# Side-chain swaps in a minibinder against ribosomal protein eL22

The site considered here, on the eukaryotic large ribosomal subunit protein eL22, is crowded with lysines and arginines, with tyrosines set among them. A binder must accommodate a dense positive charge together with aromatic rings and the long nonpolar stems of the basic side chains. All structures and effects described here come from computation, not experiment.

Target sequence: MTATTKQVQRKKPTKSSAKKKQQLRFTIGCAAKVIDEDIVDFPSFEKYLKERIKVHNKLNNLGRDVRVEQDKNSITVTSNIPFSKRYLKYLTKKFLKRNKLRDFLRVVAKSKDAYELRFYNFETEETDNEEED

Starting binder, an acidic three-helix protein of 73 residues and the first lead: DEDDEEIYEELEQIMYQFMEYVEENDEDLDDEFIDRLFDQLFDIVLDFPDNGDNEEAKERIEAILLRLFRVFQ

Structure prediction before any mutation:
């Protein structure tokens, strides 16, 4: 039987995800002051992301579709499937909360493809002439 | 009580569904407004176990979700 895909020009796929294959790459790094404090455990962060990123709505299912790699003070997530930068931000914030860092660190968009962990707005590090009394 | 944990997971699932909705409906929008709404949503969901006020959290989440939904109508 069959066959039917006779010839097709008759319509375009409306699921456009089949039209183009893209590799997405997102990075989560740290500002210099955060690196100096050495308070983020990147091996644990990498493990957290590997365990918590869902692929096809299932945990621990990265396969070859999503890679999480660490460099000394950053994480790179590479995806061959559609993957949301916002999802990555949520998981990063959740990691920070689980490690009791959320009150100290915020996740800031450094560029379209990158986040950076920064301390909350702290002018005290620079002695900004605000009276300390 | 275990009801708070079940509610938290339900809120997280609603958040995930809206992220998928946004990804499917318009990835070309200027994301700054949408990113701020999601950031607020993330904080409410993550703070839910610490807030202690389930009804307030639900109302804030509903307000954010309604604003997101209106962007896509």
């Amino acid at each position: 039987m069959t066959a039917t895909t006779k010839q097709v020009q008759r319509k375009k796929p409306t699921k456009s995800s089949a039209k183009k294959k893209q590799q997405l790459r997102f990075t989560i790094g740290c500002a210099a002051k955060v690196i100096d404090e050495d308070i983020v455990d990147f091996p644990s962060f990498e493990k957290y992301l590997k365990e918590r990123i869902k692929v096809h709505n299932k945990l621990n299912n990265l396969g070859r579709d999503v890679r999480v790699e660490q460099d000394k003070n950053s994480i790179t997530v590479t995806s061959n499937i559609p993957f949301s930068k916002r999802y990555l931000k949520y998981l990063t914030k959740k990691f920070l909360k689980r490690n009791k860092l959320r009150d100290f660190l915020r996740v800031v968009a450094k560029s379209k493809d990158a986040y950076e962990l920064r301390f909350y707005n702290f002018e005290t590090e620079e002695t900004d002439n605000e009276e300390e009394d | 009580d275990e009801d708070d944990e079940e509610i938290y997971e339900e809120l997280e699932q609603i958040m995930y569904q809206f992220m998928e909705y946004v990804e499917e409906n318009d990835e070309d929008l200027d994301d700054e407004f949408i990113d701020r709404l999601f950031d607020q949503l993330f904080d409410i969901v993550l703070d839910f176990p610490d807030n202690g006020d389930n009804e307030e959290a639900k109302e804030r989440i509903e307000a954010i979700l309604l604003r997101l939904f209106r962007v896509f109508q």

Swaps always refer to the binder, and each mutant is built on and compared with the current lead.

## 1. Y16R, F42Y, L46F

Binder Y16 rests against target Y87 and Y90, while F42 meets target R86, K89, Y90 and K93. L46 lies among target Y90, K93, K94 and R102, with a backbone hydrogen bond to K97. With these swaps, the binder is predicted to hold the target less firmly, so the lead stays.

The binder shifts, and its D39 and D43 lose their salt bridges to target K93. Y42 hydrogen-bonds to the target R86 backbone, but F46 lacks the bond to K97. R16 sits near target K54, where repulsion may contribute to the loss.

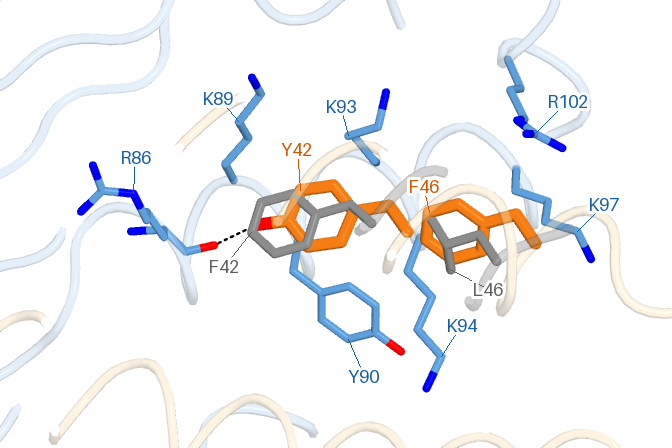
L46F and F42Y near target R86, Y90, K93 and K97, with old side chains gray, new ones orange and target residues blue. These views use one predicted model apiece and draw its polar contacts as dashes; the description keeps to bonds found in a majority of the models.

## 2. E12V, F42W, P49D

Binder E12 hydrogen-bonds to target Y90 and pairs with K94. F42 lies against target Y90 and its neighbors, and P49 grazes K97. The target is expected to find this mutant a far looser partner, and it is dropped.

No reliable binding arrangement emerges. Tryptophan may be too bulky at position 42, though its effect cannot be separated from the others.

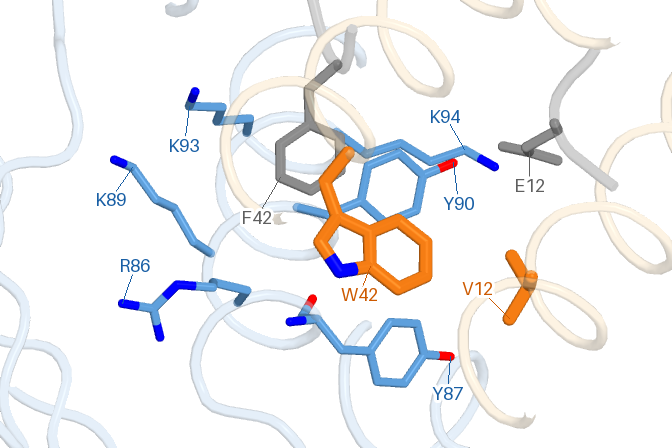
F42W and E12V with target R86, Y90, K93 and K94.

## 3. V22D, E23H, L46F

Binder V22 brushes target R86, E23 hydrogen-bonds to S84, and L46 sits between Y90 and the nearby lysines. Predicted binding deteriorates, leaving the lead in place.

Neither D22 nor H23 engages the target, and the shifted binder loses its Y16 contact with target Y87 and its M19 contact with R86. F46 again lacks the backbone bond to target K97, hinting that a ring fits less well than leucine.

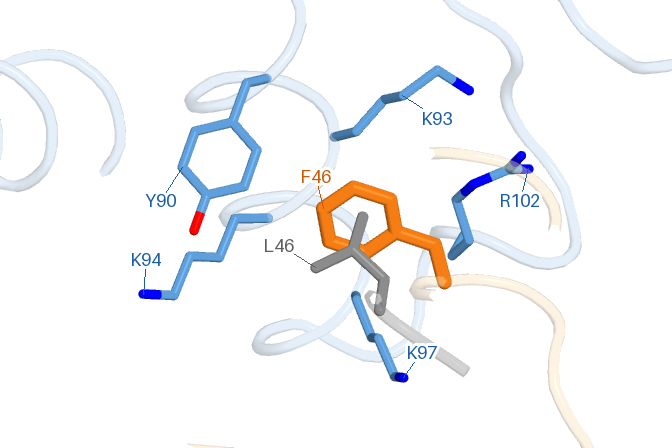
L46F among target Y90, K93, K94, K97 and R102.

## 4. E12H, F42L, D50A

Binder E12 and D50 form salt bridges with target K94 and K97, respectively, and F42 covers Y90. Against the current lead, modelled binding is judged much worse, and the swaps are discarded.

The complex is too uncertain to interpret. Removing two acids and an aromatic ring plausibly sacrifices both charge pairing and buried surface.

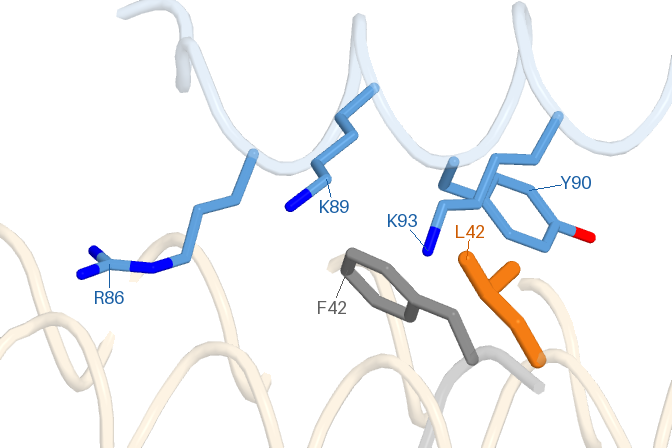
F42L beside target R86, K89, Y90 and K93.

## 5. Y16E, F42L, L46S

Binder Y16, F42 and L46 all touch target Y90. Computationally, this mutant binds very unfavorably compared with the current lead, which is retained.

It finds no dependable placement. All three swaps reduce nonpolar surface, probably stripping the cover from the target's tyrosine.

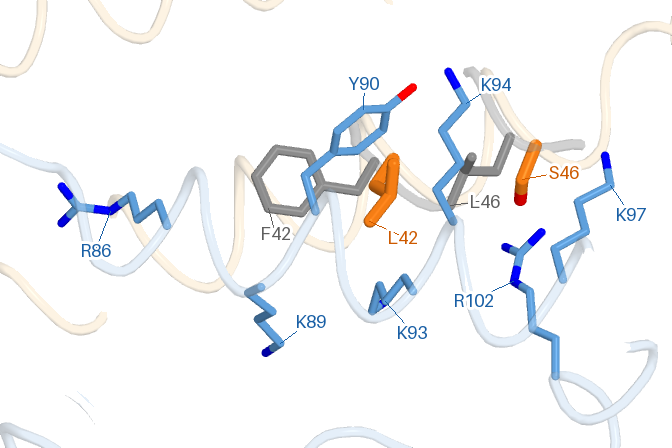
F42L and L46S laid onto the earlier pose, near target Y90, K93 and K94.

## 6. E12P, D43E, P49F

Binder E12 engages target Y90 and K94, D43 pairs with K93 and R102, and P49 lightly meets K97. The mutant is predicted to grip the target far less firmly and is set aside.

Its position is unresolved. Proline lacks a backbone amide hydrogen and could disrupt the first helix.

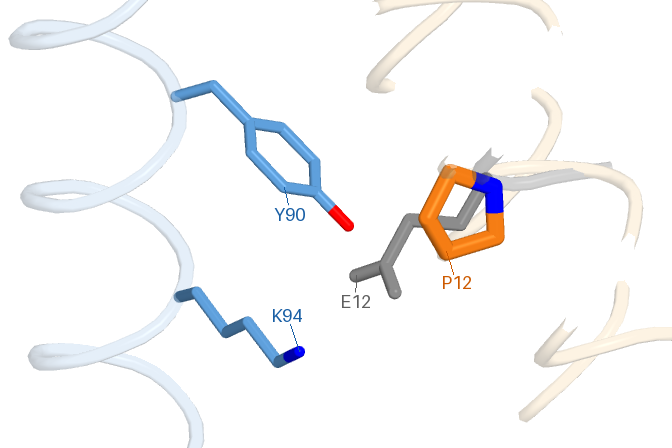
E12P laid onto the earlier pose, beside target Y90 and K94.

## 7. Y8F, E12V, D31E

Binder Y8 and E12 both hydrogen-bond to target Y90, while loop residue D31 skims R86. The target is expected to find this an essentially unchanged partner, so the lead stands.

F8 and V12 make no lasting contact, but E31 forms a salt bridge with target R86. The binder repositions, bringing its E62 to target R52, Y90 and K94. These gains may offset the losses, and E12V alone seems unlikely to explain mutant 2.

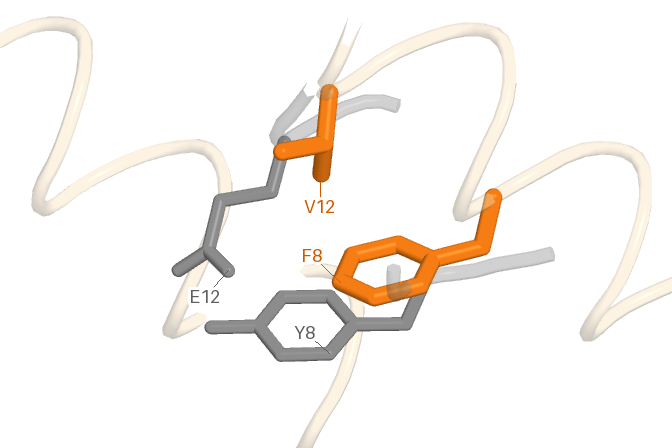
E12V and Y8F with the old binder laid onto the new pose, and no target residue near enough to draw.

## 8. D39T, D43L, L46D

Binder D39 and D43 pair with target K93, and with K89 and R102 respectively, while L46 nestles against Y90. Predicted binding deteriorates sharply, and nothing is kept.

No credible complex forms. The acid added at a nonpolar contact apparently cannot make up for removing two well-placed acids and the leucine.

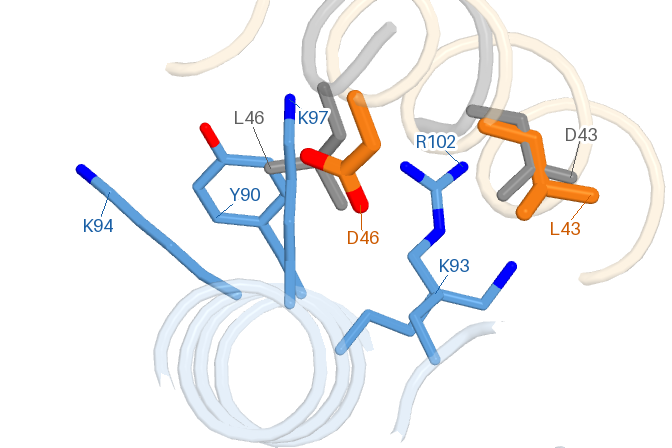
L46D and D43L laid onto the earlier pose, near target Y90, K93 and R102.

## 9. Y8F, Q13N, M19L

Binder Y8 hydrogen-bonds to target Y90, Q13 has no stable partner, and M19 leans on R86 and Y87. Modelled binding is judged better, and this mutant becomes the current lead.

None of the new side chains holds a persistent contact. The binder moves, trading the E12 contacts for salt bridges from E59 to target K54 and E62 to target R52, plus a backbone hydrogen bond from F48 to target K97. The contacts do not reveal which swap helps.

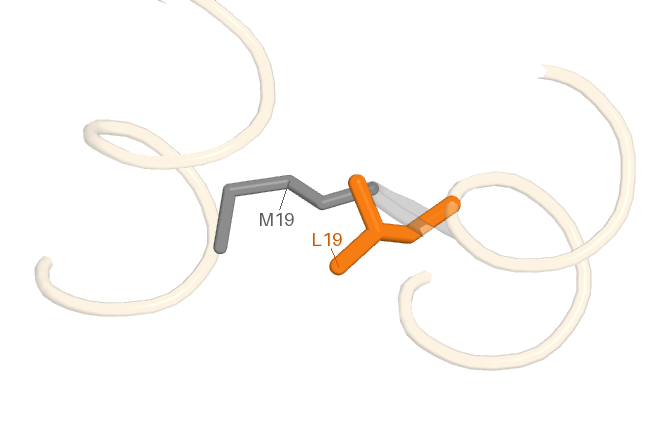
M19L with the old binder laid onto the new pose, and no target residue near enough to draw.

## 10. E20N, E23L, N25L

In the current lead, binder E20, E23 and N25 all lack regular target contacts. Computationally, the mutant binds favorably by comparison and takes over as lead.

L23 settles against target P82 and F83, a nonpolar patch that should suit leucine better than glutamate. N20 and L25 remain unengaged. The binder also moves again, restoring E12 to target Y90 and K94 and giving up the E59, E62 and F48 contacts, so L23 cannot take sole credit.

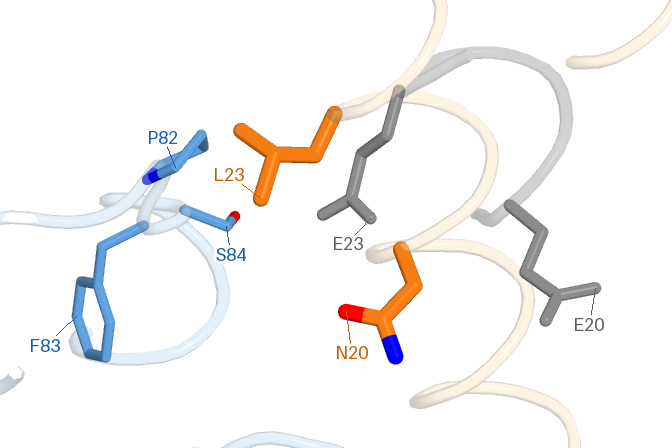
E23L and E20N near target P82, F83 and S84, with the old binder laid onto the new pose.

## 11. D1N, L29E, V71A

Binder loop residue L29 only brushes target R86, and D1 and V71 have no consistent partners. With these swaps, the binder is predicted to hold the target more firmly, and all three carry forward.

E29 hydrogen-bonds to target S84 and the K85 backbone and forms a salt bridge with R86, which binder I34 now also touches. N1 and A71 stay unengaged. A carboxylate suits this cluster of donors, making L29E the likeliest contributor, although it is not tested alone.

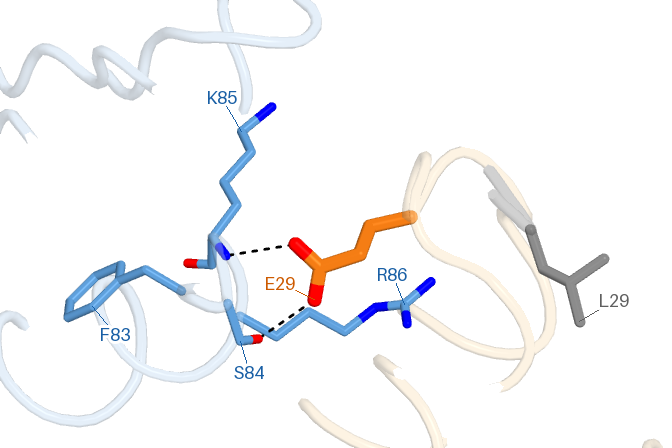
L29E near target S84, K85 and R86, with the old binder laid onto the new pose.

## 12. M15L, R70E, F72A

Binder M15 lies against target Y90, whereas R70 and F72 in the third helix do not engage the target. The mutant is expected to be a much looser partner and is not adopted.

The binder shifts, and both L15 and E12 lose target Y90. Binder E62 and L65 move in, and A72 grazes target R86. Branched leucine may not reproduce methionine's reach, or removing F72 may disturb the helical bundle.

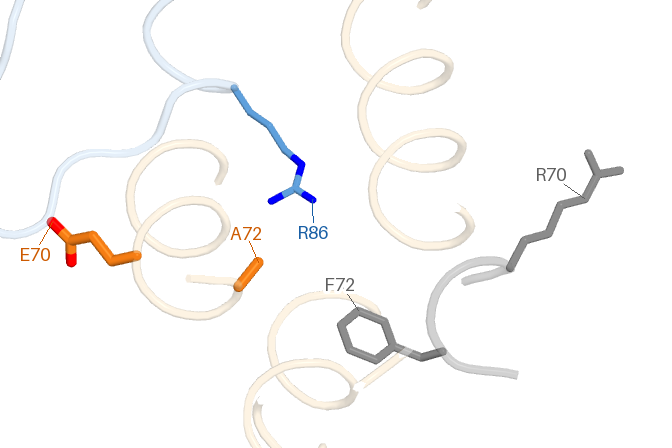
F72A and R70E with target R86, the old binder laid onto the new pose.

## 13. M15L, L23A, I64L

Binder M15 touches target Y90, L23 covers P82, F83 and S84, and I64 has no lasting partner. Predicted binding falls steeply, so the lead is unchanged.

The binder docks differently, with none of the new residues in stable contact. Alanine is probably too short for the P82–F83 patch, and M15L, shared with mutant 12, is also suspect.

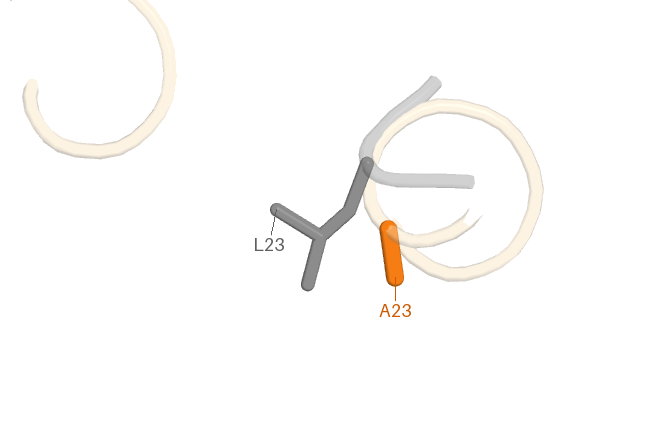
L23A with the old binder laid onto the new pose, and no target residue near enough to draw.

## 14. D31P, I34A, L46N

Binder D31 skims target R86, I34 rests on it, and L46 lies against Y90, K93 and K94. Modelled binding is judged far worse than that of the current lead, which remains.

The placement is unreliable. As in mutants 5 and 8, a polar residue at 46 may fit poorly against the ring and lysine stems.

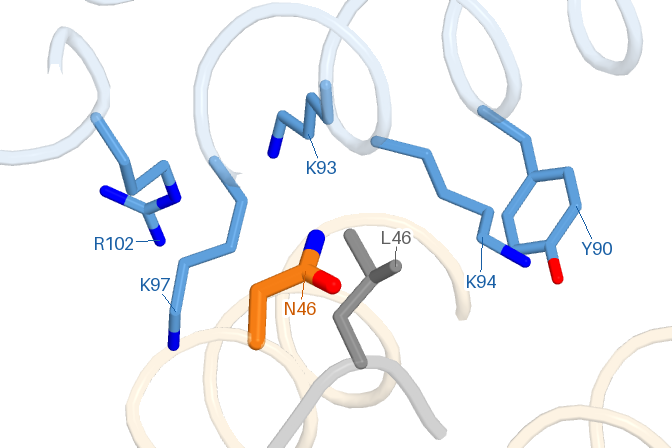
L46N among target Y90, K93, K94, K97 and R102.

## 15. D31L, F38Y, D43E

Binder D31 lightly touches target R86, F38 lies against it, and D43 bridges K93 and R102. Computationally, the mutant binds much less favorably and is discarded.

No trustworthy contacts are available to explain this. Burying a hydroxyl at 38 or lengthening the acid at 43 could be costly.

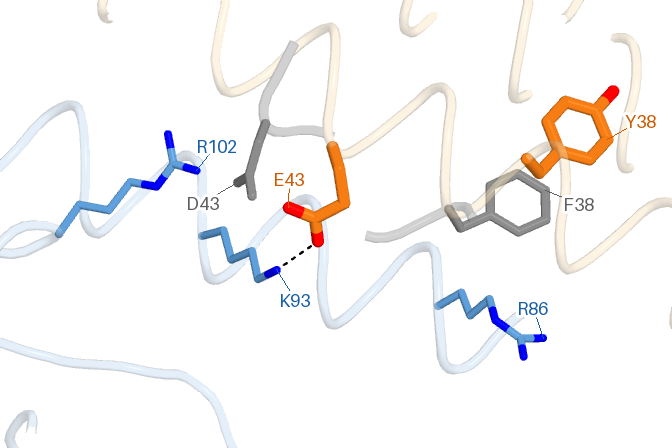
D43E and F38Y with target R86, K93 and R102.

## 16. D35S, F42Y, D50E

Binder D35 pairs with target R86, F42 meets R86, Y90 and K93, and D50 pairs with K97. The mutant is predicted to hold the target less firmly, so the lead is kept.

E50 retains its salt bridge and Y42 still meets target Y90, but S35 disengages. In the shifted complex, binder L25 and E27 reach target R86, while E29 loses its hydrogen bonds to S84 and K85. Disruption around this arginine is a plausible cause.

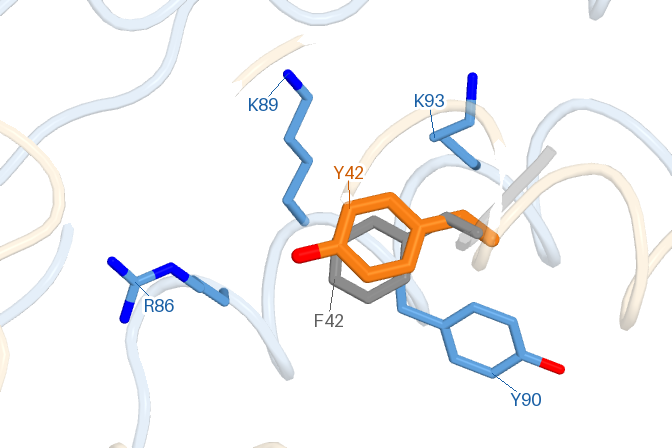
F42Y beside target R86, K89, Y90 and K93.

## 17. L46W, D47Y, A71Y

Binder L46 sits between target Y90 and the basic side chains, D47 pairs with R102, and A71 has no regular partner. The target is expected to find this a far looser partner, and the swaps are rejected.

No convincing complex results. Adjacent large rings may crowd the site, and tyrosine cannot replace the charge of D47.

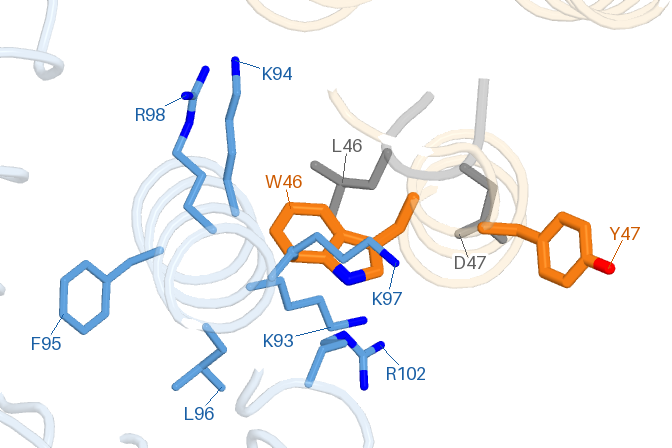
L46W and D47Y near target K93, K94, K97 and R102.

## What the target favors

The best design is mutant 11, which combines the swaps of mutants 9, 10 and 11. It has a confidently modelled interface and is predicted to bind far better than the start.

Final sequence: NEDDEEIFEELENIMYQFLNYVLELDEDEDDEFIDRLFDQLFDIVLDFPDNGDNEEAKERIEAILLRLFRAFQ

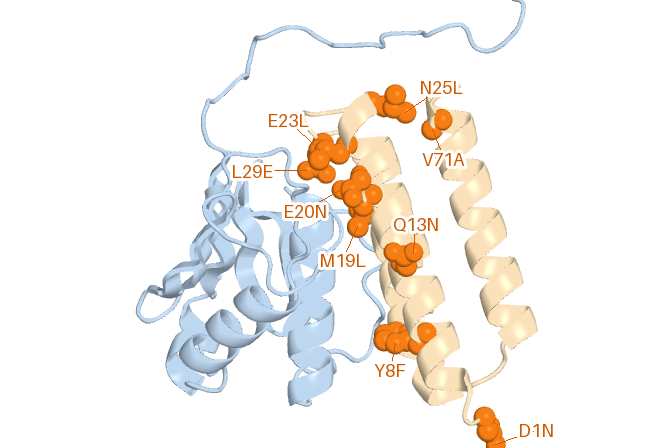
The final complex, with the target pale blue, the binder pale orange and side chains that differ from the start as orange spheres.

The predictions favor a nonpolar center edged with acids. Binder M15, F42, V45 and L46 surround target Y90, while Y16 and L19 cover Y87, I34 and F38 lie along R86, and L23 meets P82 and F83. Around them, binder E12 pairs with target K94, E29 and D35 with R86, D39 and D43 with K93, D47 with R102, and D50 with K97. Of these, E12 appears replaceable when the binder can reposition.

The predictions favor keeping methionine at 15, phenylalanine at 42 and leucine at 46, with a leucine-sized group at 23 and a carboxylate at 29. They argue against polar or bulkier residues at 46, removing the second helix's acids, placing a positive charge near target K54, and putting proline within the first helix. Because every mutant combines several swaps, these preferences remain inferences.